The target was a YwqK family antitoxin from an unclassified Shewanella, possibly just one domain of the protein. Its binding site lay across a set of beta strands and neighbouring loops, where aromatic and charged side chains sat side by side.

The target sequence: MQIEKIKENERTKKYYLDNVLHRDKGPAVIEFNECGTVVYEAYYSKGVNTRGNKPAVITYFDNGNVHTETYLFNSKRHRVDGAAVVSYDENGNVIEQWFFKNGKEQPLQQDLTMVDIEKI

The starting design, an 89-residue minibinder: MTVEELEAELEEILANSENMTLEEFKEQLIEAGKRFYKSQGGKNLRALRRALFKVNDGYFDKLAKRGAPEAGAEAEKVLNEVIDEVKSQ

This is the structural model for those sequences.
């Protein structure tokens, strides 16, 4: 028999299955700002911070727009077909990208067209 | 402050991290990051973030090896919080 639990305080909600972080549909960890806006989401499958071909950790600006996306496989930064870490400005423009496979930065990925624009 | 000096300082923080709470570790990273960022004229956040990836991952890897694997969920959050705090100065 599987044992499901939800732990919640004023700013955080966490979903568990059999005493590990897990949620079948949606993030297993959610954090809110003082206005009730979601500012952090983390996806877990059976205690592992992972999410196929979608961001496993997402942070948001207070206005609700995406701030950062991190792709994780087996709790390591990883993405085959793109940047494993993407940062945006408040208007949704990409301002930074980092390329990783199995937790290791990929120098060749840094030569792609979405070049580092944060250096100003 | 050079990137090499930043990396050395961050490695020293990591080496001492077993005697720190998560909050203390984060504050040490923020302090070092602010000094670096200010010394760079409010630029070069990419070099800072690269150095932080390594050190922050090292910290959470140590926690996982000590029987706290769920602390890994905080690794990405802590890294972003450090960068945001450094930028806010």

All the structures here were computed rather than measured, and every statement about binding is a prediction from those models.

The binder met the target through its third helix, its fourth helix and the loop between them. Each candidate was made by mutating the running best, which at first was the starting design.

## Candidate 1

We began with Glu70→Ser, in the binder's loop, where the glutamate only grazed the target's Leu21 and Tyr44. With serine present, the hold was predicted to tighten, and this became the running best. The pose shifted, Ser70 hydrogen-bonded to the target's Ser75, and the binder's Gly72 backbone bonded to the target's Asn49. Some contacts were lost, but the binder's Glu74 also escaped a close approach to the target's like-charged Glu31. The smaller, neutral residue probably let the loop settle more comfortably.

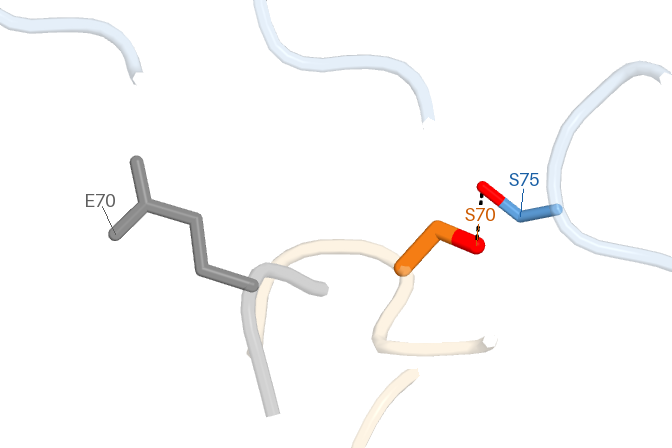
Glu70→Ser beside the target's Ser75, with the old binder overlaid on the new pose, the old side chain gray, the new one orange and target residues blue. Here and below, any dashes link polar atoms that lie close in one sampled model; the discussion ignores those that don't recur across predictions.

## Candidate 2

Next came Lys77→Pro, in the fourth helix. The lysine formed a salt bridge with the target's Glu31 and rested against Tyr40. This candidate was expected to grip more loosely than the running best. Proline still touched Tyr40 but could not pair with Glu31, and it may also have strained the helix.

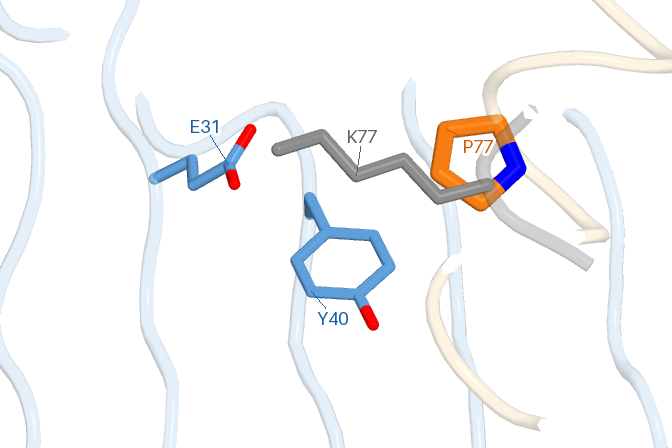
Lys77→Pro with the target's Glu31 and Tyr40.

## Candidate 3

Arg46→Trp/Arg50→Trp changed the third helix. Arg46 paired with the target's Glu96 and hydrogen-bonded to the Gln97 backbone, Arg50 paired with Glu105, and both lay against Trp98. Predicted binding trailed the running best. The binder adopted a different pose, with Trp46 against the target's Phe61 and His67, and Trp50 spread over a patch including Val85 and Trp98. The new packing apparently could not repay the lost salt bridges.

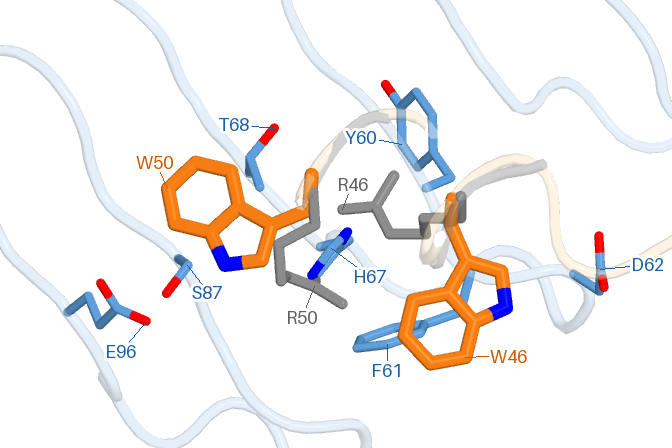
Arg46→Trp/Arg50→Trp near the target's Phe61, His67 and Glu96, with the old binder overlaid on the new pose.

## Candidate 4

Arg46→Tyr/Ala73→Trp replaced that same Glu96 partner, along with a loop alanine that touched the target's Tyr44 and made backbone hydrogen bonds to Tyr40 and Asn49. The modelled interaction was severely undermined. Tyr46 kept only packing against Glu96 and Trp98, Trp73 packed and bonded with Tyr44 alone, and the loop bonds gained in the first candidate disappeared. Either mutation could have been responsible.

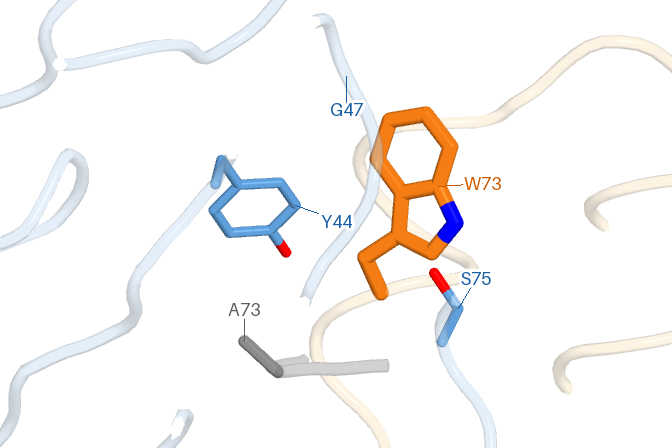
Ala73→Trp near the target's Tyr44, Gly47 and Ser75, with the old binder overlaid on the new pose.

## Candidate 5

In Glu74→Lys/Ala75→Pro, the loop glutamate had only brushed the target's Tyr40, and the alanine, at the start of the fourth helix, had no lasting contact. The hold was predicted to tighten, so both mutations were carried forward. The pose shifted, giving up several loop hydrogen bonds, while Lys74 paired with the target's Glu31, hydrogen-bonded to Thr12 and lay against Tyr40. Offering a positive charge to Glu31 was the likely benefit, although Pro75, which stayed off the target, might have helped by stiffening the helix entrance.

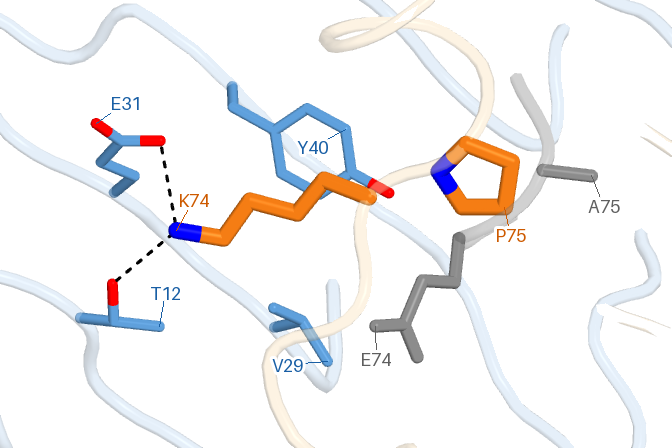
Glu74→Lys/Ala75→Pro with the target's Thr12, Val29, Glu31 and Tyr40.

## Candidate 6

Arg46→Leu/Asn80→His altered both interface helices. Arg46 held its salt bridge to the target's Glu96, while Asn80 hydrogen-bonded to Thr59 and Thr68 and touched His67. This candidate was expected to grip far more loosely. No reliable pose emerged, so disruption of those two polar anchors was only a plausible explanation.

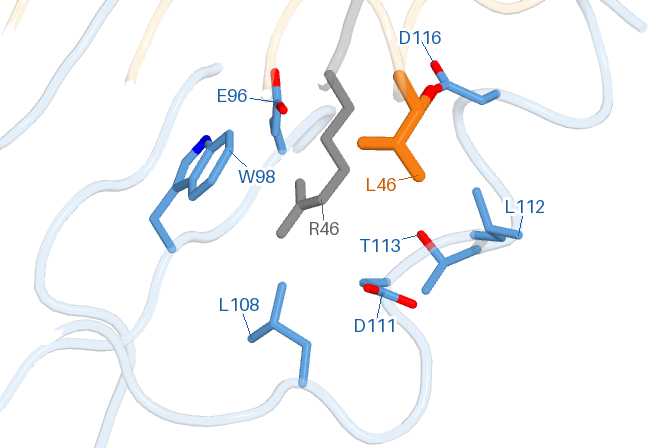
Arg46→Leu with target residues including Glu96, Trp98 and Leu108.

## Candidate 7

Met20→Leu concerned another binder loop, where methionine made no lasting contact with the target. Predicted binding resembled that of the running best, which stayed in place. Leucine also remained off the interface, consistent with the lack of effect.

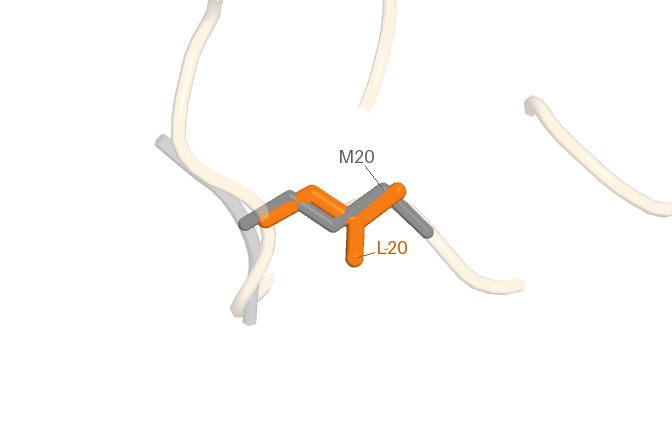
Met20→Leu, with no target residue near enough to draw.

## Candidate 8

Met20→Leu/Pro69→Leu added a mutation in the loop between the interface helices. Neither original residue touched the target consistently. The modelled interaction was strengthened, and both mutations entered the running best. Neither leucine made a steady contact, but the binder's Ala71 now nestled against the target's Leu21. Since Met20→Leu alone had made no clear difference, the likelier cause was removing the proline, perhaps freeing the loop to fit.

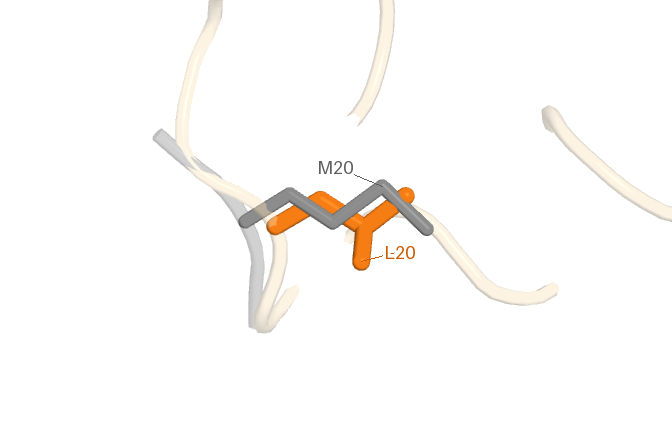
Met20→Leu, again with no target residue within drawing range.

## Candidate 9

Arg46→Phe/Phe53→Met replaced the arginine at the target's Glu96 and a phenylalanine seated among the target's Arg77, Val85, Trp98 and Phe100. The hold was predicted to loosen sharply. Phe46 touched only Trp98, and Met53 missed Val85. Lost charge pairing and poorer filling of this largely hydrophobic patch may both have mattered.

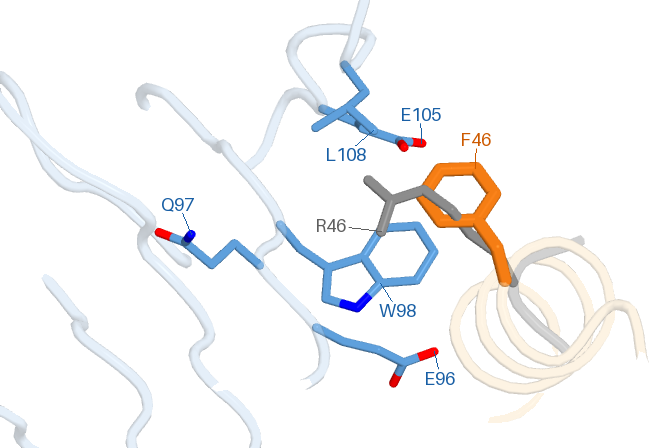
Arg46→Phe with target residues including Glu96, Gln97 and Trp98.

## Candidate 10

Arg46→Gln/Glu76→Gln neutralised two charges. Arg46 had bridged to the target's Glu96, and Glu76 had rested on Val57 and Thr70. A far looser grip was expected. The pose shifted and neither glutamine kept a steady contact, suggesting that polarity alone was insufficient at one or both positions.

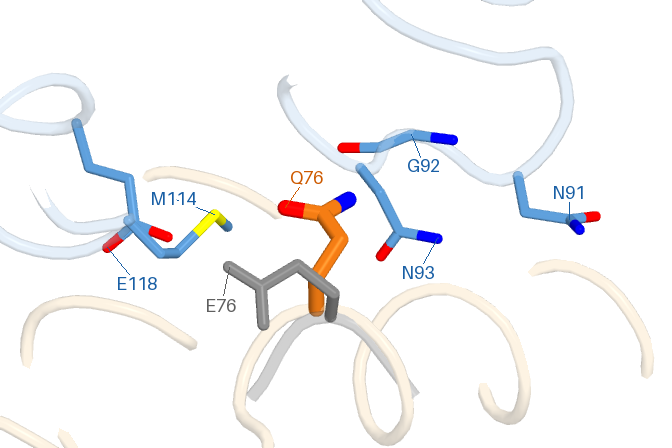
Glu76→Gln near the target's Asn91, Gly92 and Asn93, with the old binder overlaid on the new pose.

## Candidate 11

Arg46→Trp/Lys74→Tyr put aromatic rings in place of the residues paired with the target's Glu96 and Glu31. Predicted binding fell far behind the running best. Trp46 touched only Trp98 and Tyr74 only Tyr40, while the binder's Ala71 lost its contacts. The rings preserved some packing but left both acids short of a partner, the probable cost.

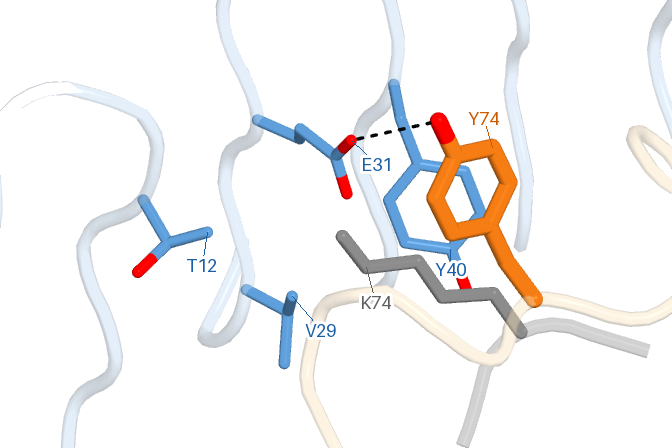
Lys74→Tyr with the target's Thr12, Val29, Glu31 and Tyr40.

## Candidate 12

Arg49→Ala shortened a third-helix side chain that also paired with the target's Glu96 and lay on Trp98. The modelled interaction was about preserved, and the running best stayed unchanged. Alanine still touched Trp98 but lost the salt bridge. That bridge seemed dispensable, perhaps because the binder's Arg46 already served Glu96.

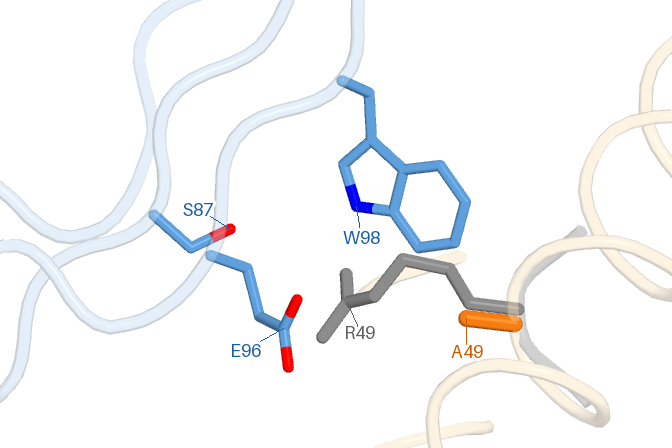
Arg49→Ala with the target's Ser87, Glu96 and Trp98.

## Candidate 13

Ala71→Leu/Gly72→Ala enlarged two loop residues. Ala71 touched the target's Leu21 and made a backbone hydrogen bond to Lys14, while Gly72 skimmed Leu21, Val29 and Tyr44. The hold was predicted to loosen. Leu71 gave up both contacts for one with the target's Tyr16, and Ala72 only grazed Lys14. The added bulk may have kept the loop from lying close.

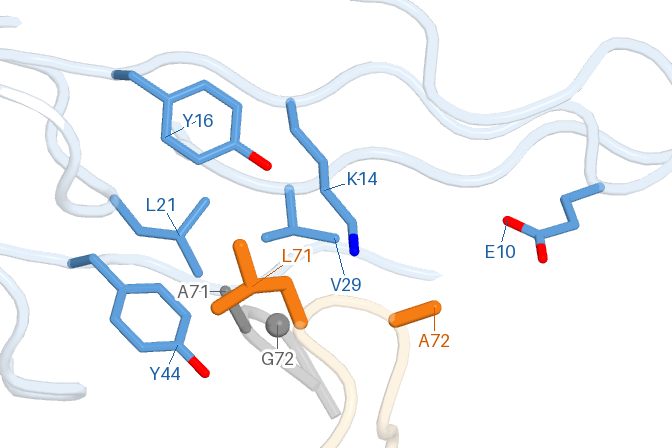
Ala71→Leu/Gly72→Ala with target residues including Lys14, Tyr16 and Leu21.

## Candidate 14

Asp57→Arg reversed a third-helix charge that formed a salt bridge with the target's Arg77. The candidate was expected to grip far more loosely. It yielded no trustworthy pose, but turning attraction into repulsion between two arginines was the natural explanation.

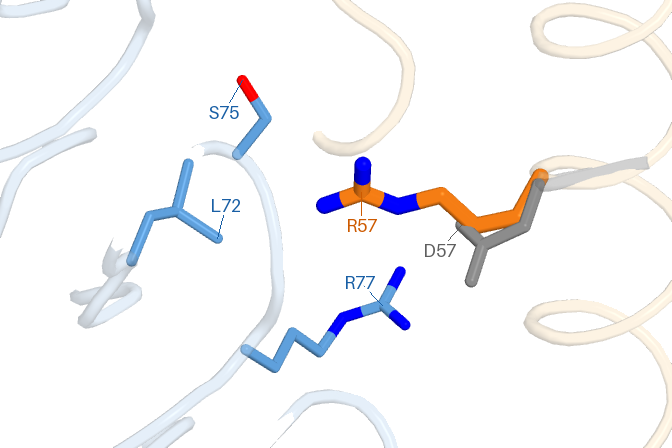
Asp57→Arg near the target's Leu72, Ser75 and Arg77, with the variant overlaid on the earlier design's pose.

## Candidate 15

Arg50→Glu/Phe53→Val changed the partner of the target's Glu105 and the ring lying among Arg77, Val85, Trp98 and Phe100. Predicted binding trailed the running best by a wide margin, and the model could not place the binder with confidence. Glutamate could have repelled Glu105, and valine could have left the hydrophobic patch underfilled.

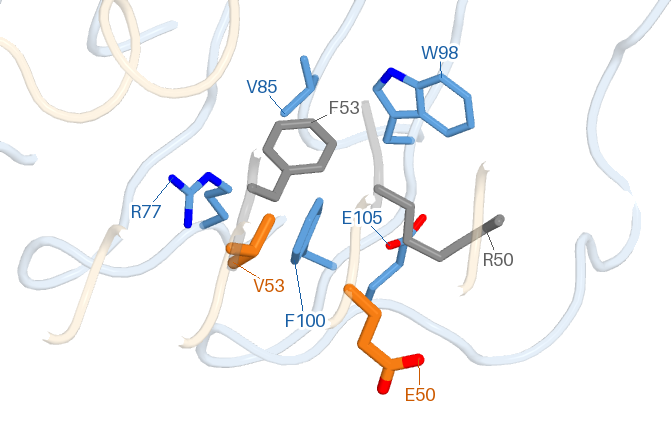
Arg50→Glu/Phe53→Val with the target's Arg77, Val85, Trp98, Phe100 and Glu105.

## Candidate 16

Arg49→Leu/Arg50→Ile exchanged the arginines paired with the target's Glu96 and Glu105 for hydrophobic residues. The modelled interaction was badly undermined. Both replacements touched Trp98, and Ile50 still met Glu105, but the salt bridges were gone. Because position 49 had tolerated alanine, losing Arg50 was the stronger suspect, though leucine was never tested alone.

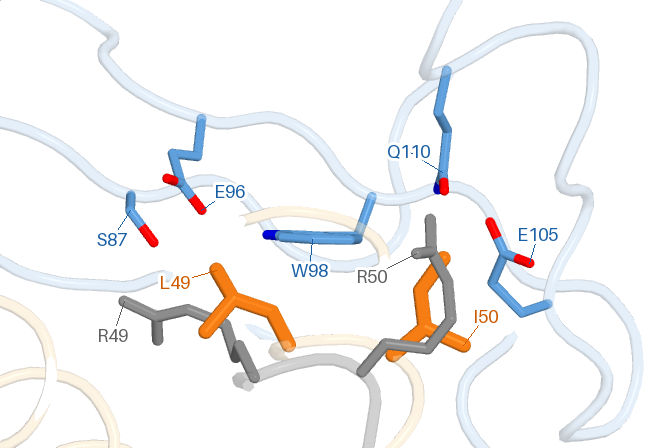
Arg49→Leu/Arg50→Ile with target residues including Glu96, Trp98 and Glu105.

## What the target asked of a binder

The overall best was candidate 8, carrying Met20→Leu/Pro69→Leu/Glu70→Ser/Glu74→Lys/Ala75→Pro. It had a confidently modelled interface and was predicted to bind far better than the start.

Its sequence: MTVEELEAELEEILANSENLTLEEFKEQLIEAGKRFYKSQGGKNLRALRRALFKVNDGYFDKLAKRGALSAGAKPEKVLNEVIDEVKSQ

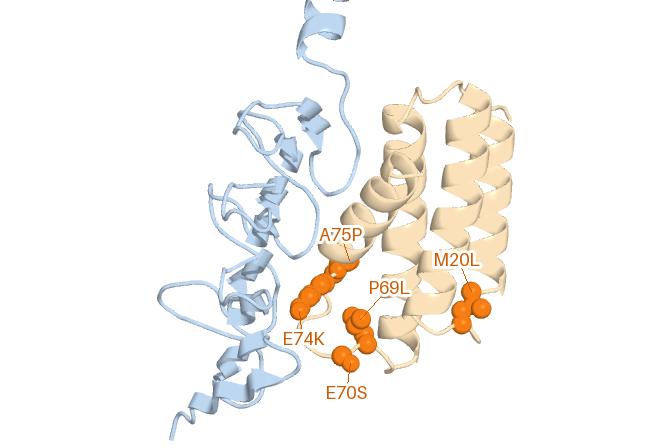
The final complex, with the target pale blue, the binder pale orange and the side chains that differ from the start as orange spheres.

The predictions favoured matching the target's charges around an aromatic centre. On the binder's third helix, that meant arginines at 46 and 50 for the target's Glu96 and Glu105, phenylalanine at 53 against Trp98 and Phe100, and aspartate at 57 for Arg77. Every candidate that replaced Arg46, Arg50 or Phe53 fared worse, though each carried a second mutation. Position 49 could do without its charge.

In the binder's loop and fourth helix, the predictions favoured lysines at 74 and 77 for the target's Glu31, serine over glutamate at 70, small residues at 71 and 72, and probably leucine over proline at 69. They also supported keeping Glu76 and the hydrogen-bonding Asn80, on evidence from paired mutations only. They weighed against placing like charges opposite each other, putting proline at 77, crowding the loop, and trading the main salt bridges for hydrophobic bulk.